# Side-chain substitutions in a nanobody against an SprT-like protein

The target was the SprT-like domain-containing protein of a Marine Group I thaumarchaeote.

Target sequence, possibly one domain of the protein: MRSFKEYPEAIEVRDAKKVFTALQAMYSKLPKFPLVFKNLQTSKNLDKRGGGYLETSKLKGGKVIFVDKMIIDDSGLGSFEPDYAVVHEFAHVILAVTKGDLGHNKKHADLTYKLAQKFGLA

Starting nanobody, numbered sequentially along the chain: QVQLQESGGGLVQAGGSLRLSCKASGIILRINTTTWYRQAPGKERELVALIRVSGNIKTVDSVKGRFTISRDNVQNTVYLEMNNLKPEDTAVYYCNALRFDTYEHYWGQGTQVTVSS

All structures and changes in binding described here were computational predictions, and none was checked by experiment.

## D101->N

The first mutant exchanged an acid in the nanobody's CDR3 for the corresponding amide. D101 had rested against A109, in a target helix.

The mutant was inferior by the score to its parent, the starting design. It could not be placed reliably on the target, so no contacts were available to explain the cost of removing the charge.

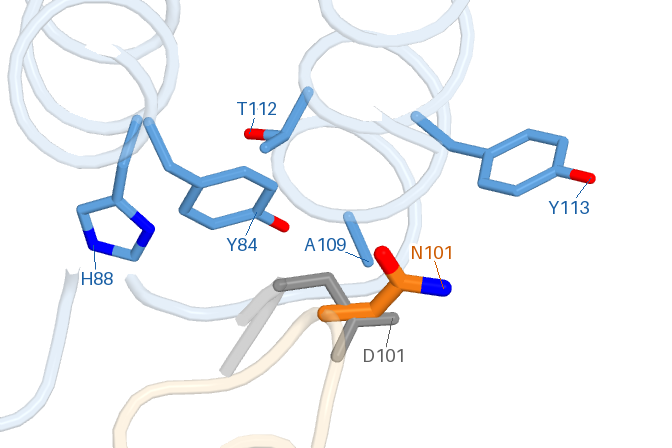
D101->N near target Y84, H88, A109, T112 and Y113, with the old side chain in gray, the new one in orange and target residues in blue. Here and below, any dashes link polar atoms that lie close in one sampled model; the text goes by what most predictions agree on, which may be fewer bonds.

## R99->Y

Also in CDR3, R99 only grazed target F80. Its replacement by tyrosine was predicted to be damaging, and the binding mode became uncertain. So marginal a contact hardly accounted for the result; the arginine may instead have helped to shape the loop.

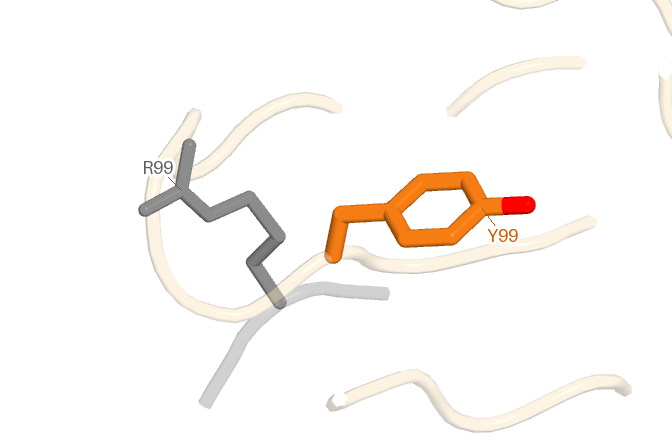
R99->Y, with no target residue near enough to be drawn.

## R30->Y

R30, in CDR1, lay against the ring of target Y113. A tyrosine in its place proved inferior by the score, and no dependable complex emerged. Two aromatic rings can pack well together, but a rigid ring may have fitted this spot less easily than the flexible arginine.

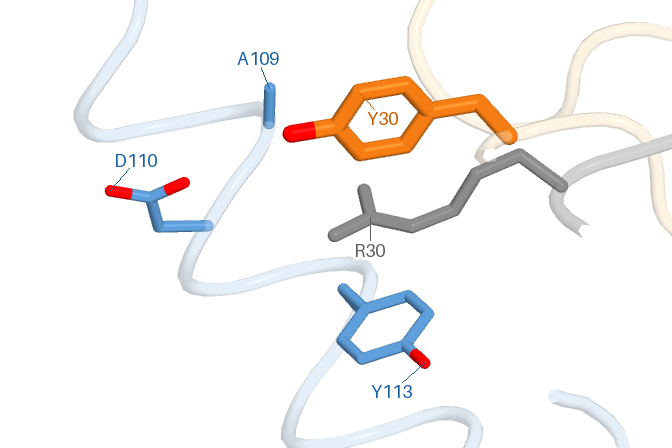
R30->Y beside target A109, D110 and Y113.

## R30->W, L50->S and N56->Y

This mutant combined another aromatic substitution next to target Y113 with two changes in CDR2. There, L50 had packed against target L77, and N56 had formed hydrogen bonds with target E12 and E81.

The combination was predicted to be damaging and left the nanobody's position unresolved. Lost hydrophobic surface, disrupted hydrogen bonds and added bulk were all plausible causes, but could not be separated. The starting design remained the parent.

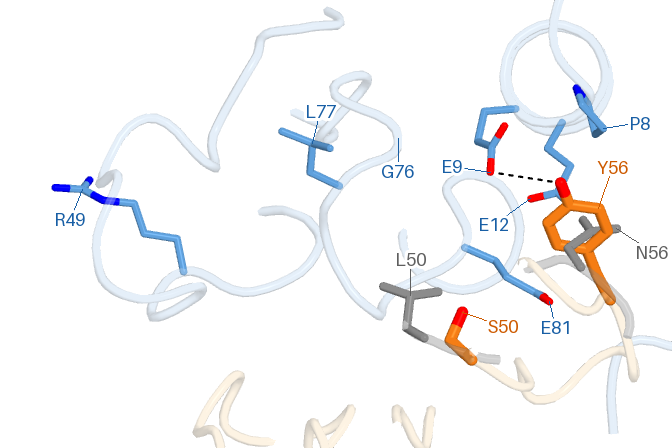
N56->Y and L50->S among target E12, R49, G76, L77 and E81.

## V53->P

V53 of CDR2 packed against target Y84. With proline at this position, the mutant was far superior by the score and became the new parent.

P53 touched both F80 and Y84 of the target. Nanobody T33 also came to lie against F80, R52 formed a salt bridge with target E12, and D101 reached target Y113. Meanwhile, nanobody R30 left Y113, and N32 left F80 and Y84. Proline restricts the backbone while offering a compact nonpolar ring, so it probably both steadied CDR2 and fitted closely against the two aromatic side chains.

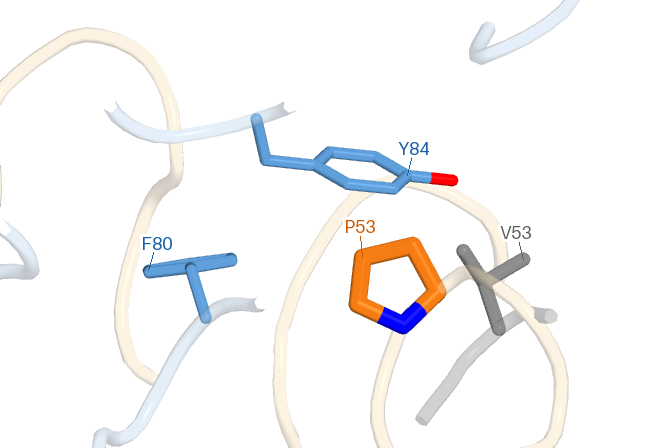
V53->P next to target F80 and Y84.

## Y103->D

In the new parent, Y103 of CDR3 rested on target G50, F80 and H88. Aspartate was predicted to be severely damaging here, and the model offered no trustworthy arrangement of the two proteins. A short, charged side chain presumably could not replace the broad ring that had covered these residues.

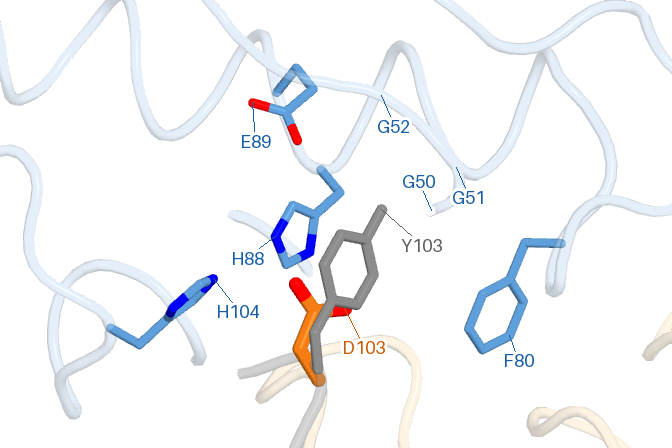
Y103->D with target G50, F80, H88, E89 and H104.

## N96->A

N96, at the base of CDR3, had no lasting contact with the target. Shortening it to alanine was predicted to be tolerated, with essentially no change in standing. A96 likewise stayed clear of the target, although nanobody T102 lost its packing against target H104. The amide appeared to contribute little, and the substitution was not carried forward.

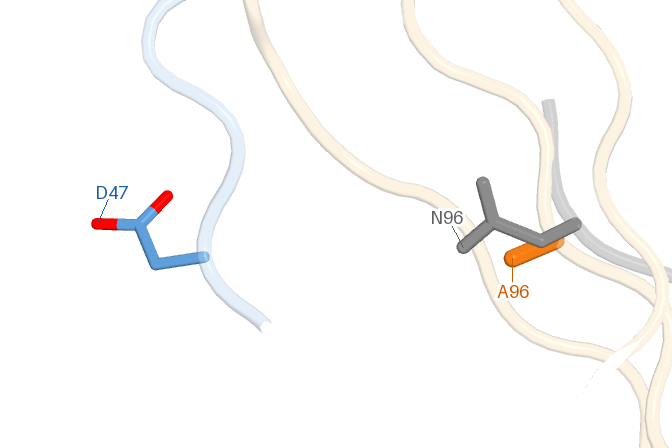
N96->A in the vicinity of target D47.

## T35->I

T35 in CDR1 also lacked a persistent contact with the target. Isoleucine, which keeps the branched shape of threonine but is larger and nonpolar, was predicted to be advantageous. This mutant became the parent.

I35 made no steady target contact either. Elsewhere, nanobody S54 gained packing and a backbone hydrogen bond with target E81, while nanobody H105 lost a hydrogen bond to the backbone of target D47. The benefit was probably indirect, perhaps through better packing within the nanobody that adjusted its binding loops.

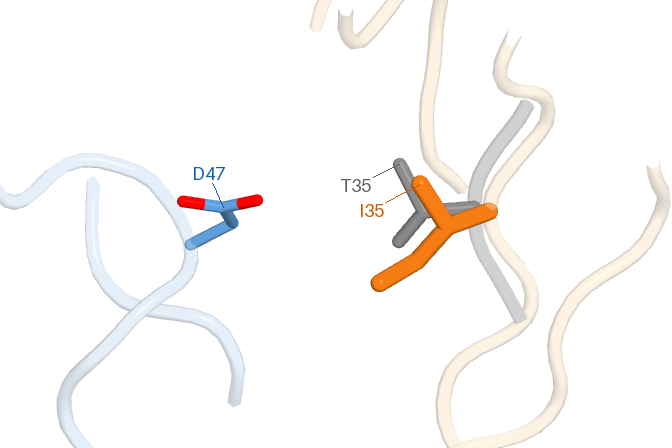
T35->I in the vicinity of target D47.

## P53->R

The proline against target F80 and Y84 was changed to a long, positively charged residue. By the score, this mutant was far inferior to the parent.

R53 kept the contact with Y84 but not with F80, and the nanobody shifted on the target. Its R30 gained a salt bridge with target D110 and packing against Y113, and its N32 returned to Y84. However, nanobody I31 lost target Y113 and A122, and T33 lost F80. Arginine was probably too large for the site, and the new salt bridge apparently could not compensate for the displaced nonpolar contacts.

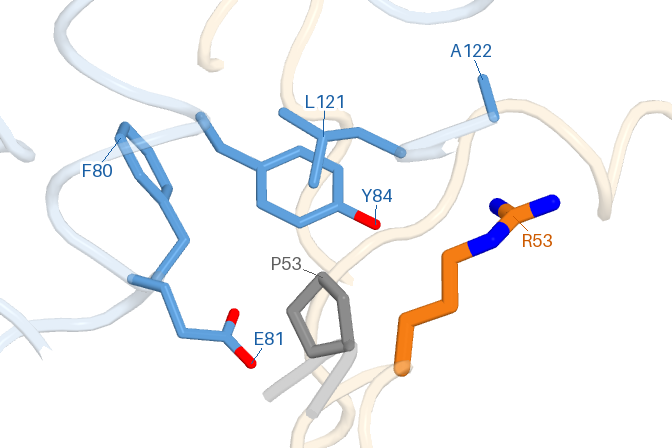
P53->R among target F80, E81, Y84, L121 and A122.

## R30->M, R52->V and F100->Q

This mutant altered every CDR. R30 had been hydrogen-bonded to the backbone of target L121. R52 paired with target E12, donated hydrogen bonds to the backbone of G76, G78 and F80, and packed along S79, F80 and E81. F100 sat among target F80, Y84, T112, Y113, A116 and A122, with its backbone hydrogen-bonded to H88.

Together, the substitutions were predicted to be highly damaging, and no credible binding mode remained. Valine could not reproduce the arginine's polar network, and glutamine put a polar group in a largely hydrophobic pocket. Either might have been enough, and the part played by M30 was unknown.

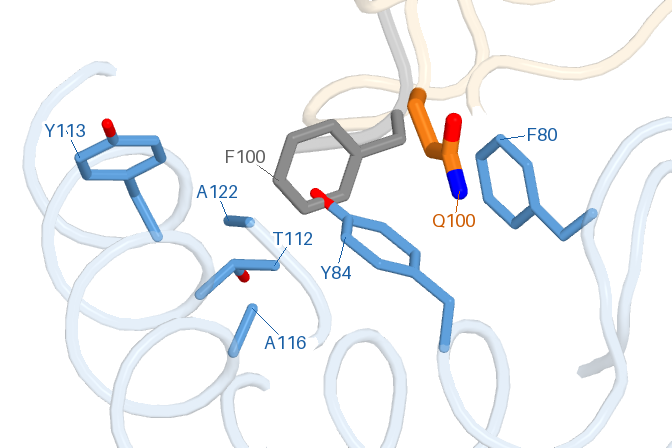
F100->Q surrounded by target F80, Y84, T112, Y113, A116 and A122.

## R52->H, S54->A and F100->Y

Here R52, which held target E12 and the loop from G76 to E81, became histidine, and the pocket-filling F100 gained a hydroxyl group. S54 of CDR2, which packed against target E81 and bonded to it through both side chain and backbone, lost its hydroxyl.

The triple mutant was far inferior by the score, and its placement was uncertain. Histidine lacks the reach and dependable charge of arginine, alanine has no side-chain donor, and tyrosine may have crowded the pocket. No single substitution could be assigned the loss.

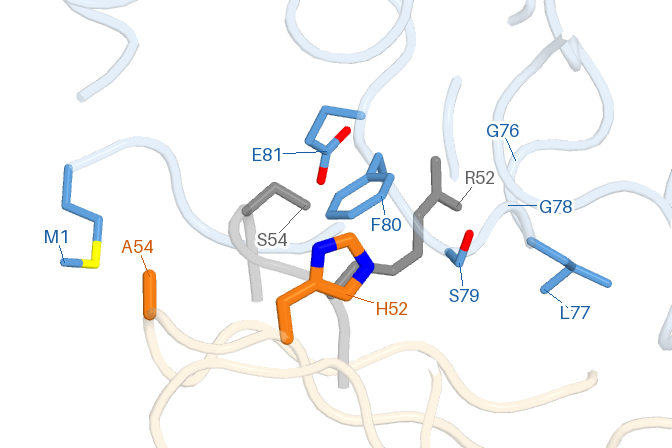
R52->H and S54->A beside the target loop from G76 to E81.

## I57->T, D101->N and H105->Q

Neither I57 in CDR2 nor H105 in CDR3 had a stable target contact in the parent. D101 packed against target A109 and T112, and its backbone formed a hydrogen bond with H88.

This combination was superior by the score, and all three substitutions passed into the new parent. T57 and Q105 made no steady contact with the target. N101 kept the packing against A109 and T112, and now formed a hydrogen bond with the backbone of A109 in place of the one with H88.

An amide can donate to a backbone carbonyl, whereas a charged aspartate cannot, which may have helped. Yet D101->N alone had been predicted to be damaging in the starting design. Either its effect depended on the surrounding sequence, or the accompanying substitutions supplied the gain.

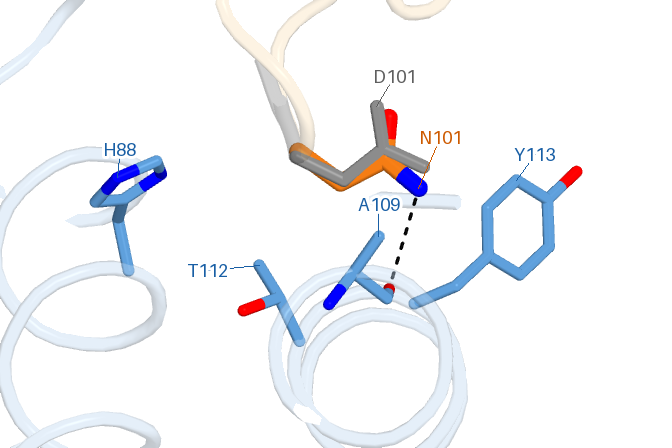
D101->N beside target H88, A109, T112 and Y113.

## F100->W

F100 still occupied the pocket formed by target F80, Y84, T112, Y113, A116 and A122. Enlarging it to tryptophan was predicted to be severely damaging, and the complex could no longer be modelled with confidence. Aromatic character alone seemed insufficient, probably because the fused rings exceeded the available space.

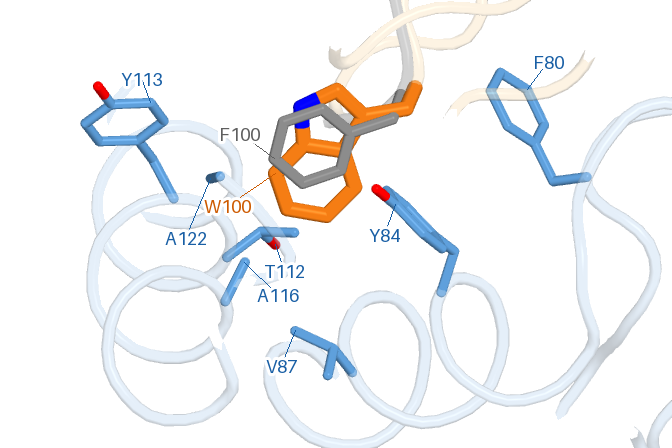
F100->W among target F80, Y84, V87, T112, Y113, A116 and A122.

## I31->L

I31 of CDR1 packed against target Y113 and A122. Its isomer leucine made the mutant far inferior by the score.

L31 retained only A122, and the nanobody moved. Its P53 lost contact with target E81, while its T102 and Y103 both lost their hold on target H104. Since the two side chains have the same volume, the position of the branch probably mattered for reaching Y113 and setting the nanobody's orientation.

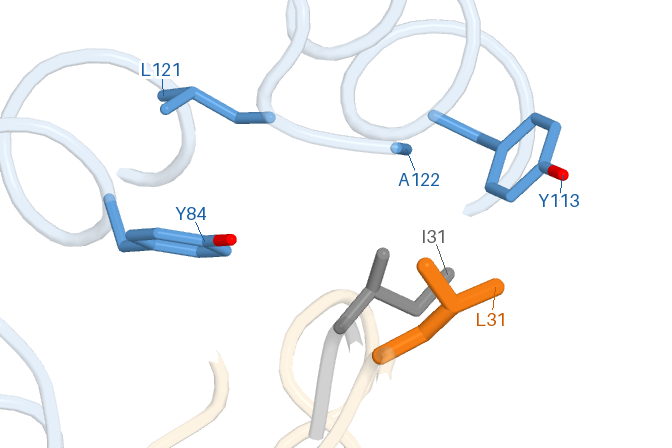
I31->L near target Y84, Y113, L121 and A122.

## P53->I

In this parent, P53 touched target F80, E81 and Y84. The prediction for isoleucine was strongly damaging, with no well-defined complex. Taken with valine and arginine, this suggested that the site needed more than hydrophobicity and favored the small size and fixed backbone of proline.

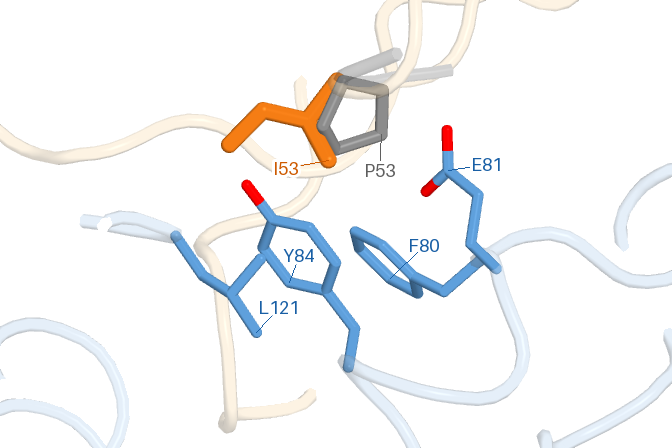
P53->I overlaid on the parent's pose, with target F80, E81, Y84 and L121.

## L98->F

L98 in CDR3 lay against target F80. Phenylalanine was predicted to be tolerated, leaving the mutant about level with the parent, which was retained.

F98 kept F80 and also reached target K48, R49 and S79. However, nanobody P53 lost target E81, and T102 and Y103 lost target H104. The larger ring appeared to have room, but its added contacts may have been offset by those given up.

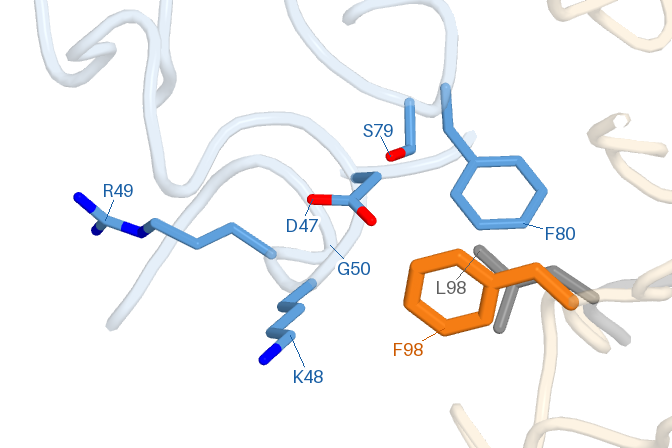
L98->F with target D47, K48, R49, G50, S79 and F80.

## F100->D

This substitution put a small acid in place of the ring that packed against target F80, Y84, T112, Y113, A116 and A122. The mutant was far inferior by the score and had no reliable position on the target. Aspartate would probably have left the pocket underfilled while burying an unpaired charge.

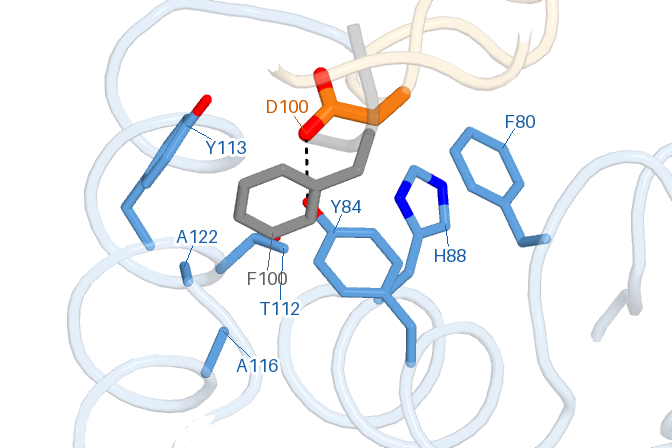
F100->D among target F80, Y84, H88, T112, Y113, A116 and A122.

## The resulting design and what the target favored

The best design carried T35->I, V53->P, I57->T, D101->N and H105->Q. It was far superior by the score to the starting nanobody, and its interface was predicted with confidence.

Its sequence was: QVQLQESGGGLVQAGGSLRLSCKASGIILRINTTIWYRQAPGKERELVALIRPSGNTKTVDSVKGRFTISRDNVQNTVYLEMNNLKPEDTAVYYCNALRFNTYEQYWGQGTQVTVSS

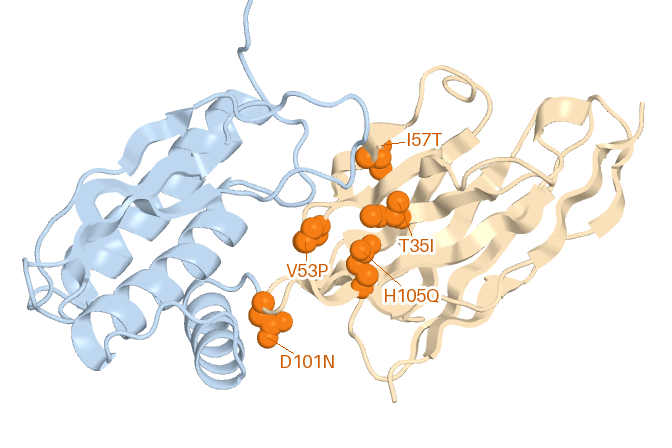
The whole complex, with the target in pale blue, the nanobody in pale orange and the side chains that differ from the start as orange spheres.

The predictions favored closely fitting nonpolar side chains around target F80, Y84 and Y113. On the nanobody, this meant phenylalanine in the pocket at position 100, proline at 53, isoleucine at 31 and the aromatic Y103 against target F80, H88 and H104. Position 98 accepted either leucine or phenylalanine.

Polar contacts bordered this core. Nanobody R52 paired with target E12, S54 bonded to E81, and T33, R52 and K58 held the backbone of the target loop at S79 and G76. These roles called for hydrogen-bond donors and, at 52, probably a long cationic side chain, although R52 and S54 were changed only in combinations. N101 bonded to the backbone of target A109, but was favored only alongside other substitutions in an already improved parent. In the framework, Y37 met target D47, and L47 joined L50 of CDR2 against target L46. Behind the interface, isoleucine was preferred to threonine at 35.

The predictions argued against acids at nanobody positions 100 and 103, larger residues at 53 and 100, altered branching at 31 and, in the starting design, tyrosine at 30 or 99. Across the nonpolar core, they favored an exact fit over added bulk.